# Editing an antibody against a Ruficoccus DUF3253 protein

The target is a DUF3253 domain-containing protein from Ruficoccus: MDEAKMRRVIFGVTRERGESGTACPSDAARKISPYKWRALMPQIIGAARRMAADGEIVMVQNGQPVDPATAKGAFRLRLPPGKF

The starting antibody Fv, with its heavy chain (HC) and light chain (LC) each numbered sequentially: VH: DVQLQESGPSLVKPSQTLSLTCSVTGDSISVRAWSWIRKFPGNRLEYMGYVNFDGNKYYNPSLKSRISITRDTSKNQYYLDLNSVTTEDTATYYCANFGFNYWGQGTLVTVSA VL: DIVLTQSPATLSVTPGNSVSLSCRASQSVEYYLHWYQQKSHESPRLLIKYVSILESGIPSRFRGRGRGTRFRLSINSVETEDFGMYFCQQYYSGPPTFGGGTKLEIK

In silico complex, binder last:
């Protein structure tokens, strides 16, 4: 799948949750393919980690930023705070 | 491996427009967000603004009437235009990605009559 | 704009000793505080993001801590390549802003 498309959809679903909200990576996968979204999850999770490594979104666990390279388990996504 | 390189004039006269180019290699600029930062004499850093991968832009309010950031995805370049410069705009200008983990080498621009 | 105040302005250290640099924010930035190193004639280099997360390739002798308005960067057993400028930076609110820097120099 196209990297630019994945990043736009991930950012879009994250933005829909507002400045203080969070989204699940599956929200992006479902937006791309409502019926086959589980098959997309590895690609979407990979793109989310790359976006977080680039600082374009924030990967969080238990309400705190985590290291996108090493964090294990389920995570949520949020916008970088502010109107930055 | 993403690399950034600033280019443009090193000397600009007051009242003119400062125009810089950031050339990006190692990835398409359409998949990331990109920033301009400057460092004044005396080590003061100032964030100038960004252009996002969907074309949305942010400009530091201190500069918003003078600044324009644009991109050309076919050339894999993005640009800074700063209008009506004064000697106070003398600085080293850096391009960087949004998260500031990739930086260009910086280019010194002197504004002098 | 959020003002970041770094102290001290200059810190002299003998290689092998440890140091701690301070950054104070004019209002809470929660965990959205980052640290950069800039050596003479080089571009800034991201060291630590979100207070305490080391950027890939950064030695473990660098550590960050803090929350809210008070933050510190520690360098355990300073090496000769560590001398240079250190800046804190926030992107929690308003335009991103940087501290005025701490110069780390050889004693």
């Amino acid at each position: 799948m196209d990297e630019a498309k994945m990043r736009r959809v991930i950012f879009g679903v994250t933005r829909e949750r507002g400045e203080s909200g969070t989204a699940c990576p599956s929200d992006a996968a479902r937006k791309i393919s409502p019926y086959k979204w589980r098959a997309l999850m590895p690609q979407i999770i990979g793109a989310a980690r790359r976006m977080a490594a680039d600082g374009e979104i924030v990967m969080v666990q238990n309400g705190q930023p985590v290291d996108p390279a090493t964090a294990k388990g389920a995570f949520r996504l949020r916008l970088p705070p502010g109107k930055f | 491996d993403v690399q950034l390189q600033e280019s443009g004039p090193s000397l600009v006269k007051p009242s003119q427009t400062l125009s810089l180019t950031c050339s990006v290699t190692g990835d398409s600029i359409s998949v990331r967000a990109w920033s301009w930062i400057r460092k004044f004499p005396g080590n003061r850093l100032e964030y100038m603004g960004y252009v996002n991968f969907d074309g949305n832009k942010y400009y530091n309010p201190s500069l918003k009437s003078r600044i324009s950031i644009t991109r050309d995805t076919s050339k894999n370049q993005y640009y800074l235009d700063l209008n009506s410069v004064t000697t106070e705009d003398t600085a080293t200008y850096y391009c960087a990605n949004f998260g500031f983990n990739y930086w260009g080498q910086g280019t010194l621009v002197t504004v002098s009559a | 704009d959020i003002v970041l105040t770094q102290s001290p302005a200059t810190l002299s250290v003998t290689p092998g000793n440890s140091v701690s640099l301070s950054c104070r924010a004019s209002q809470s930035v929660e965990y959205y505080l980052h640290w950069y190193q800039q050596k003479s004639h080089e571009s800034p280099r991201l060291l630590i993001k979100y207070v305490s997360i080391l950027e890939s390739g950064i030695p473990s002798r660098f550590r960050g801590r803090g929350r809210g308005t008070r933050f510190r960067l520690s360098i355990n057993s300073v090496e000769t390549e560590d001398f240079g400028m250190y800046f804190c930076q926030q992107y929690y609110s308003g335009p991103p802003t940087f501290g005025g820097g701490t110069k780390l120099e050889i004693k």

Binding was never measured, and every structure and outcome here is a computer prediction.

## Step 1: HC Ala33Ile, Tyr58Ile and Asn101Lys

These edits are predicted to be harmless but no help, so the starting design stays. In CDR-H1, Ile33 keeps the backbone hydrogen bond to target Glu56 and adds packing against it, while HC Ile58 reaches target Phe84. However, HC Lys101 loses asparagine's hydrogen bond to the target Ala53 backbone, and HC Asp54 loses its salt bridge to target Arg15. Gains and losses may cancel.

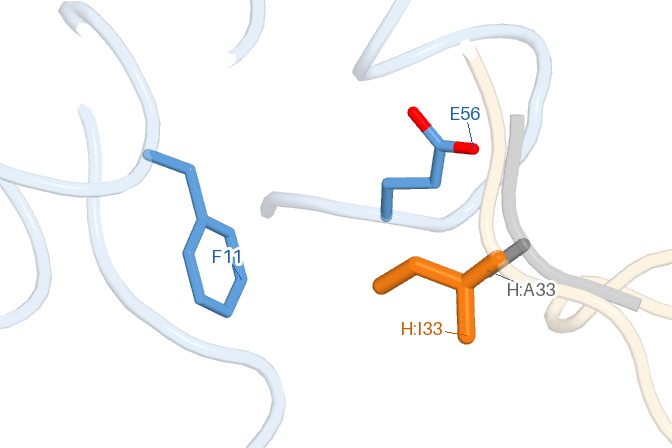
HC Ala33Ile near target Phe11 and Glu56, with the old side chain gray, the new one orange and target residues blue. Here and below, any dashes link polar atoms that lie close in one sampled model; the description keeps to bonds found in a majority of the models.

## Step 2: HC Tyr50Pro and Phe98Thr, LC Tyr91Trp

The score rates this variant level with the start, and it is set aside. All three original rings lie against Phe84, the last residue of the target sequence. HC Pro50 makes no lasting contact, while HC Thr98 and LC Trp91 settle against target Lys83 instead. HC Asn52 now meets Phe84, suggesting that this tail can accept different partners.

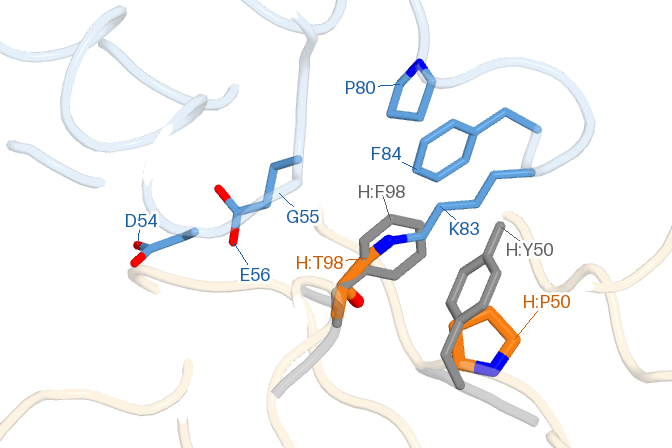
HC Phe98Thr and Tyr50Pro beside target Asp54 to Glu56, Pro80, Lys83 and Phe84.

## Step 3: HC Tyr50Phe

Expected binding is about the same, and tyrosine stays. Removing the hydroxyl from this CDR-H2 residue removes its hydrogen bond to the target Phe84 backbone, while the ring still packs there. Because the edit comes alone, it suggests that this bond adds little.

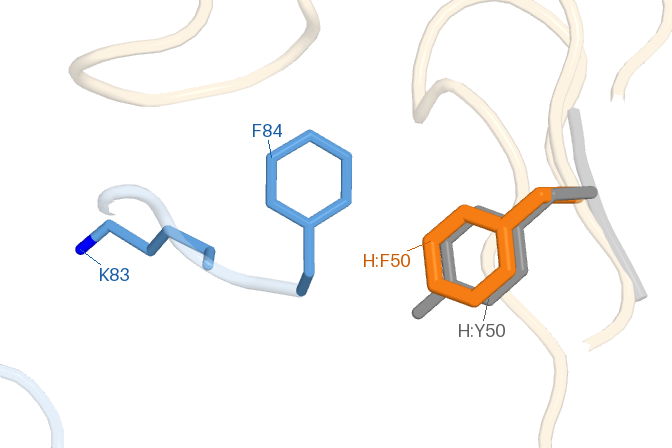
HC Tyr50Phe beside target Lys83 and Phe84.

## Step 4: LC Gly94His

This variant is expected to be a stronger binder and becomes the best design so far. Glycine in CDR-L3 only grazes target Phe84. Histidine packs against target Gly82 and hydrogen-bonds to its backbone, which is accessible because glycine has no side chain. That added grip on the tail plausibly outweighs LC Tyr91's lost contact with target Pro80.

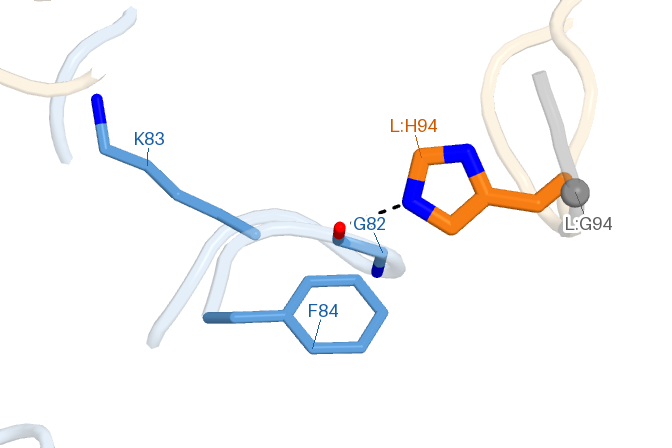
LC Gly94His beside target Gly82, Lys83 and Phe84.

## Step 5: HC Tyr50Glu

The edit is predicted to be harmful and is dropped. Glutamate trades the hydrogen bond to the target Phe84 backbone for a salt bridge with target Lys83, and LC His94 stops packing on target Gly82. Since phenylalanine manages without that hydrogen bond, the likelier cost is bringing in a charge or disturbing the tail.

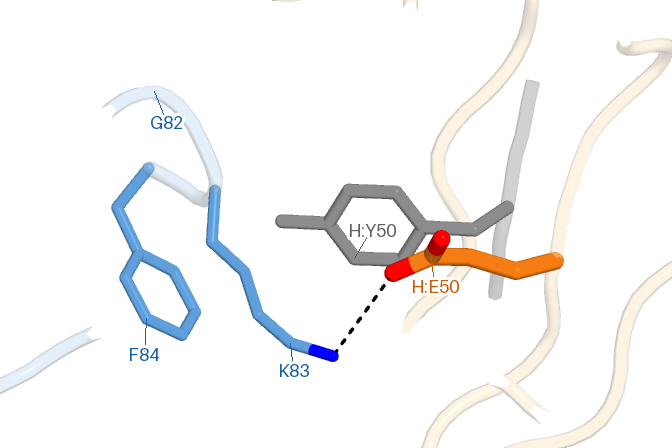
HC Tyr50Glu beside target Gly82, Lys83 and Phe84.

## Step 6: HC Phe53Val, LC Lys49Tyr and Tyr50Val

A much weaker binder is expected, so none of these edits is kept. The variant cannot be placed reliably on the target, leaving its contacts unknown. Beforehand, HC Phe53 rests on Arg8 and Phe11 of a target helix, LC Tyr50 covers target Val58 and Pro65, and LC Lys49 contributes little contact. Shrinking both rings together may remove too much packing.

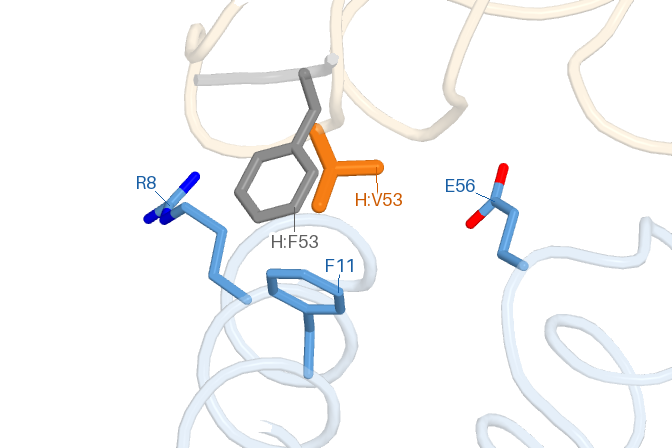
HC Phe53Val with target Arg8, Phe11 and Glu56.

## Step 7: HC Val31Ile and Asn52Trp, LC Tyr91Ala

This combination is superior by the score and becomes the best design so far. HC Asn52 only brushes the target, whereas tryptophan's broad ring spans target Phe11, Glu56 and Phe84. HC Ile31 keeps valine's contact with target Ala4 and meets Arg7 through a backbone hydrogen bond in place of packing. LC Tyr91 has little contact left to lose. Trp52 offers the most visible explanation, but its share is not isolated.

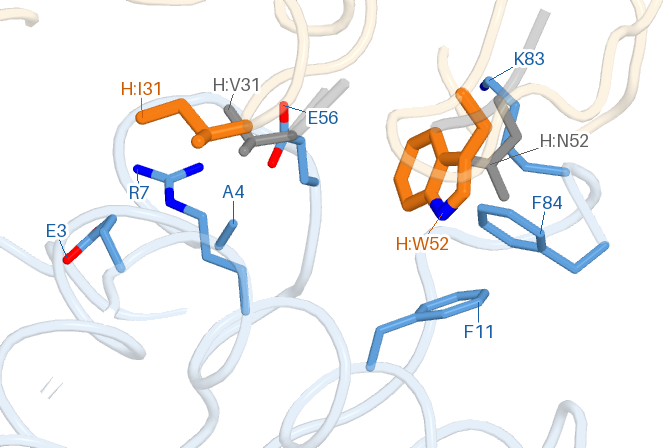
HC Val31Ile and Asn52Trp near target Ala4, Arg7, Phe11, Glu56 and Phe84.

## Step 8: LC Tyr32Ile, Ala91Phe and Tyr92Phe

The result is inferior by the score and is discarded. In CDR-L1, Tyr32 spans target Val58, Pro65 and Pro81, but isoleucine reaches only Pro81. LC Phe91 adds bulk without useful contact, LC Phe92 slips away from Pro81, and LC Tyr31 stops packing on target Gln64. The light chain's hold seems to loosen overall.

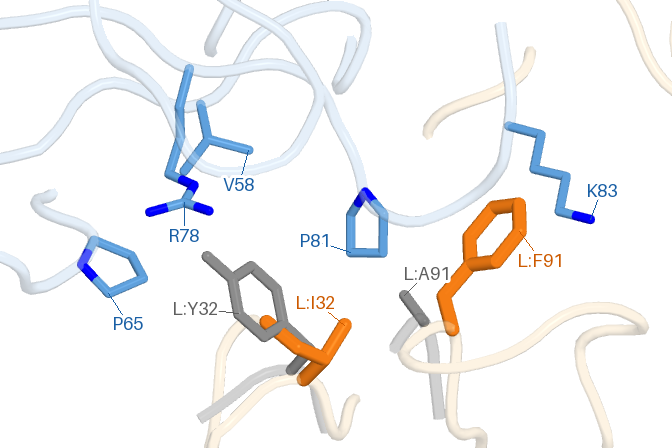
LC Tyr32Ile and Ala91Phe near target Val58, Pro65 and Pro81.

## Step 9: HC Trp52Phe and Phe53Leu, LC Tyr92Asn

Predicted binding hardly moves, and the step 7 design remains. HC Phe52 preserves tryptophan's contacts, so a smaller ring appears adequate. HC Leu53 retains only target Arg7 from a broad patch, and LC Asn92 largely releases target Pro81. New contacts from HC Phe98 and LC His94 to the target's tail may compensate.

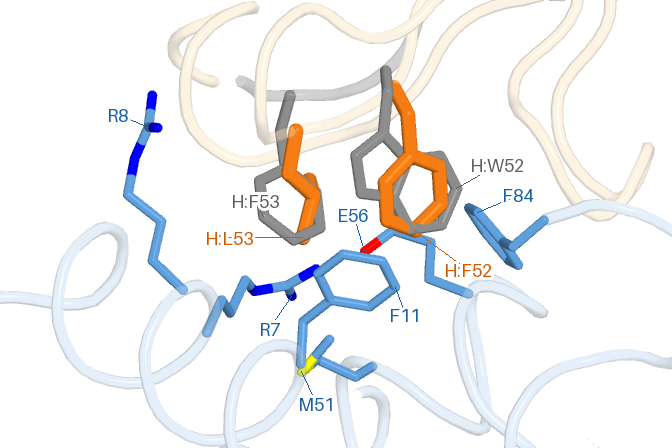
HC Phe53Leu and Trp52Phe near target Arg7, Arg8, Phe11, Glu56 and Phe84.

## Step 10: LC Lys49Arg

This framework edit is predicted to be neutral and is not adopted. Lysine skims target Asp67 and Pro68, while the longer arginine hydrogen-bonds to the target Ala53 backbone. HC Ala33 meanwhile loses its packing on target Glu56. An extra hydrogen bond does not guarantee a net gain.

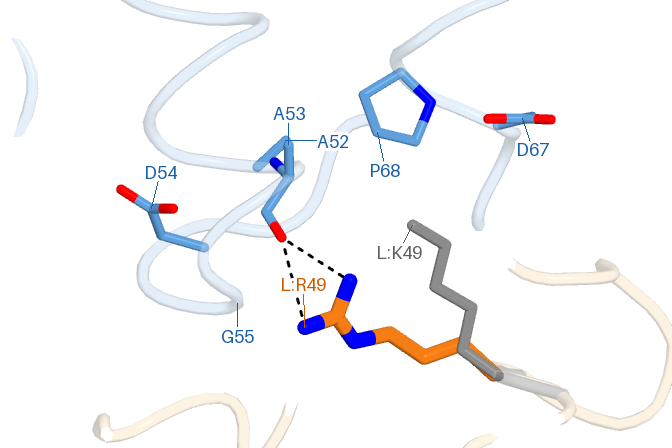
LC Lys49Arg near target Ala53, Asp67 and Pro68.

## Step 11: HC Ala33Lys and Gly99Leu, LC Tyr50Ser

Together these are predicted to be very harmful, and they are dropped. No dependable bound structure emerges. In the best design so far, HC Ala33 and Gly99 bring their backbones close enough to hydrogen-bond with target Glu56 and Asp54, respectively. Longer side chains may obstruct that approach, and serine at LC position 50 removes the ring lying on target Pro65.

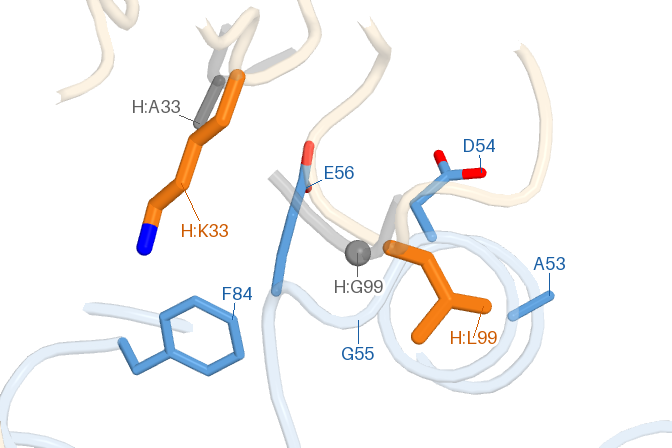
HC Gly99Leu and Ala33Lys with target Ala53 to Glu56 and Phe84.

## Step 12: HC Asn101Asp, LC Tyr32Val and Ala91Leu

By the score this variant is far inferior, so it is not kept. In CDR-H3, Asn101 hydrogen-bonds to the target Ala53 backbone. Aspartate loses that bond and puts a negative charge near target Asp54, where repulsion is likely. LC Val32 also gives up target Val58 and Pro65, and LC Leu91 gains almost nothing.

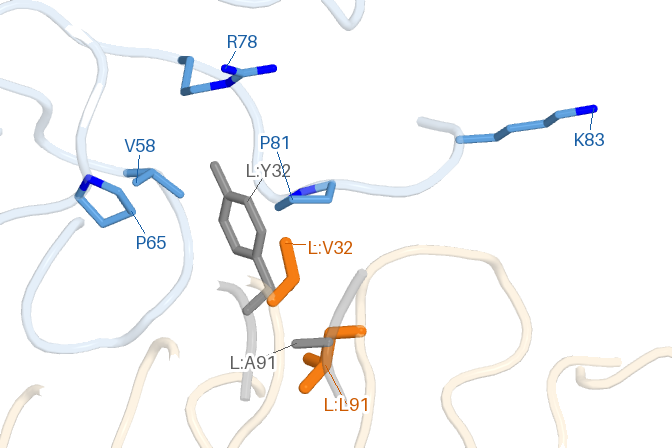
LC Tyr32Val and Ala91Leu near target Val58, Pro65 and Pro81.

## Step 13: HC Arg32Leu and Gly99Glu, LC Tyr32Trp

Binding is expected to be much weaker, and the step 7 design stands. The variant's position on the target is too uncertain to read contacts from. Leucine cannot form HC Arg32's salt bridge with target Asp54, and HC Glu99 adds an acid at a position that bonds to the same aspartate. Whether the larger LC Trp32 fits is unresolved.

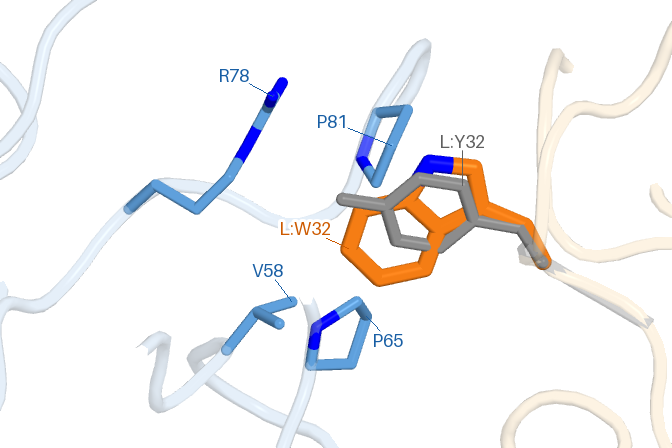
LC Tyr32Trp, laid onto the earlier design's pose, with target Val58, Pro65, Arg78 and Pro81.

## Step 14: HC Arg32Lys, Ala33Gly and Asn101Val

These edits are predicted to be helpful and give a new best design so far. HC Lys32 keeps the salt bridge to target Asp54 and packs on target Arg7 and Glu56, despite sharing Arg7's charge. HC Gly33 keeps the backbone bond to Glu56. HC Val101 exchanges the bond to target Ala53 for packing on Asp54, whose backbone also gains a hydrogen bond from HC Asn97. A closer fit around Asp54 may outweigh HC Ile31's and Phe53's lost contacts with Arg7, though no single edit can take the credit.

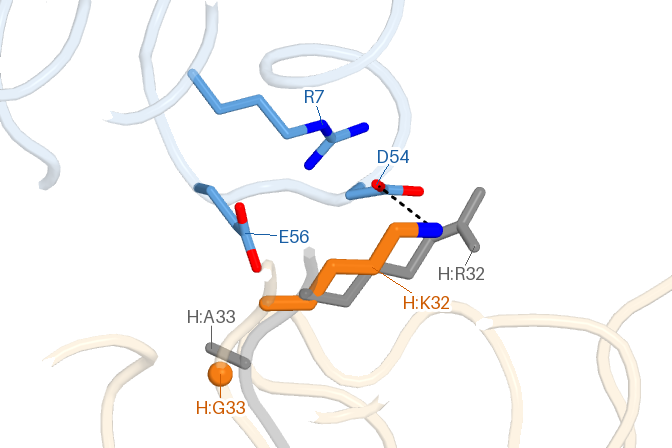
HC Arg32Lys and Ala33Gly near target Arg7, Asp54 and Glu56.

## Step 15: LC Tyr32Phe

The score shows no real difference, and tyrosine is retained. Phenylalanine keeps target Pro81 and trades Val58 and Pro65 for Arg78. Those two lost contacts are therefore replaceable. A ring may matter because it can reach beyond Pro81, which isoleucine and valine do not.

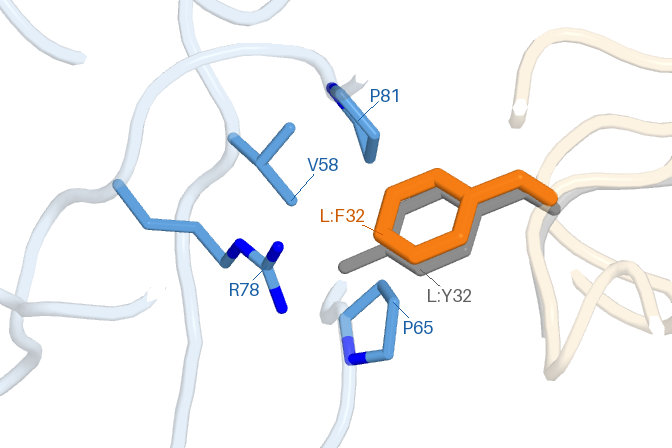
LC Tyr32Phe with target Val58, Pro65, Arg78 and Pro81.

## Step 16: HC Trp52Asp, LC His94Leu and Pro96Leu

This variant is expected to be a weaker binder and is set aside. HC Asp52 abandons the packing on target Phe11, Glu56 and Phe84, a patch poorly suited to a small acid. HC Phe98 also loses Phe84. LC Leu94 still covers target Gly82 and adds Lys83, while LC Leu96 makes no stable contact. The missing ring is a plausible cause.

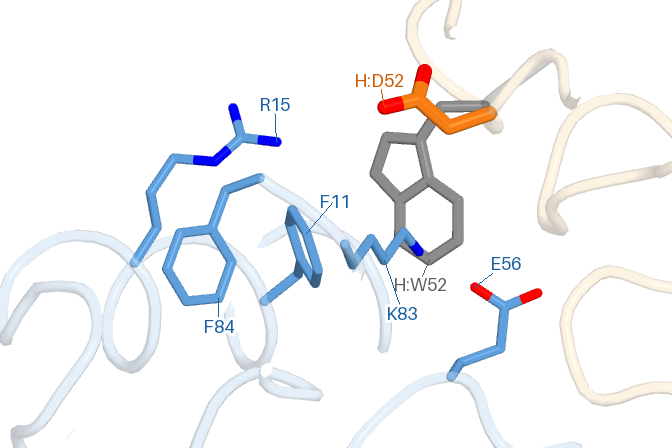
HC Trp52Asp near target Phe11, Glu56, Lys83 and Phe84.

## Step 17: HC Gly99His, LC Tyr32Ile and Pro96Tyr

The predicted harm is large, and the edits are discarded. HC His99 and LC Tyr96 form new hydrogen bonds to the target backbone at Gly55 and Pro81, respectively. Yet Gly99's backbone bond to target Asp54 disappears, as does packing by HC Val101 on Asp54 and HC Phe98 on target Glu56. CDR-H3 appears displaced, and LC Ile32 again reaches only Pro81.

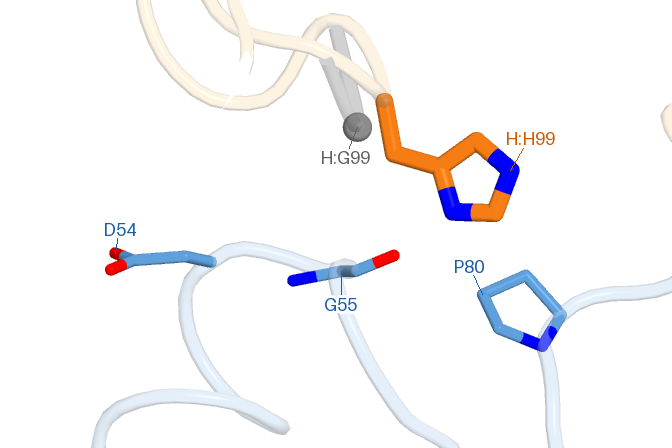
HC Gly99His beside target Asp54, Gly55 and Pro80.

## Step 18: HC Gly33Asp and Tyr58Phe, LC Tyr92Leu

The combination is inferior by the score and is not adopted. HC Asp33 keeps the backbone bond and gains a salt bridge to target Lys83, but sits against the equally negative target Glu56. HC Trp52 loses its Glu56 contact, HC Phe58 leaves target Phe84, and LC Leu92 preserves packing on target Pro81. Repulsion and lost packing may outweigh the new ion pair.

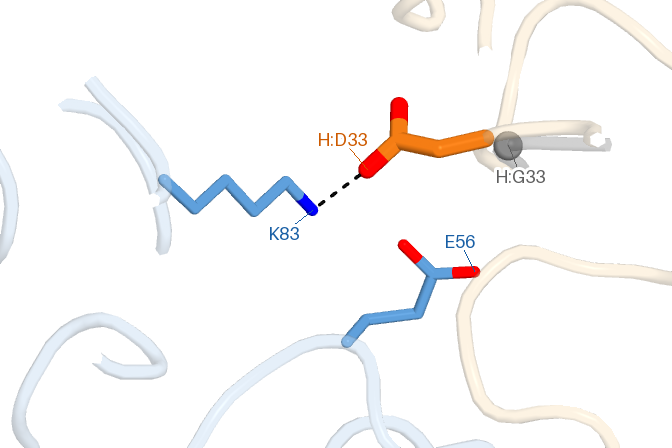
HC Gly33Asp between target Glu56 and Lys83.

## The resulting design

The best design overall comes from step 14. It carries HC Val31Ile, Arg32Lys, Ala33Gly, Asn52Trp and Asn101Val, plus LC Tyr91Ala and Gly94His. It is expected to be a much stronger binder than the start, and its interface is predicted with confidence.

Its sequence is: VH: DVQLQESGPSLVKPSQTLSLTCSVTGDSISIKGWSWIRKFPGNRLEYMGYVWFDGNKYYNPSLKSRISITRDTSKNQYYLDLNSVTTEDTATYYCANFGFVYWGQGTLVTVSA VL: DIVLTQSPATLSVTPGNSVSLSCRASQSVEYYLHWYQQKSHESPRLLIKYVSILESGIPSRFRGRGRGTRFRLSINSVETEDFGMYFCQQAYSHPPTFGGGTKLEIK

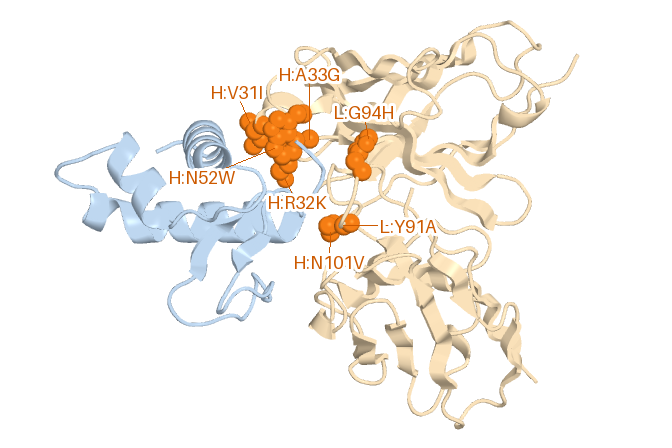
The final complex, with the target pale blue, the binder pale orange and side chains that differ from the start as orange spheres.

## What this target wants from a binder

Around target Asp54 to Glu56, the predictions favor close backbone contact, with glycine at HC 99 and an uncharged residue, glycine in the best design, at HC 33. A positive side chain at HC 32 pairs with Asp54, and valine at HC 101 packs against it.

Elsewhere they favor broad packing. An aromatic at HC 52 spans target Phe11 and Phe84, supported by HC Phe53 on the helix and HC Phe98 on the tail. Tyrosine or phenylalanine at LC 32, alongside LC Tyr31 and Tyr50, covers the target's proline-bearing loops. Histidine at LC 94, against target Gly82, is the only improvement traced to a single edit, and alanine suffices at LC 91.

The predictions argue against acids at HC 33, 50, 52, 99 and 101, even where one pairs with target Lys83. They also disfavor replacing HC Gly99 or putting smaller, non-aromatic residues at LC 32 and 50. Apart from HC Tyr50Glu, these warnings rest on combined edits, so the blame on any one position remains an inference.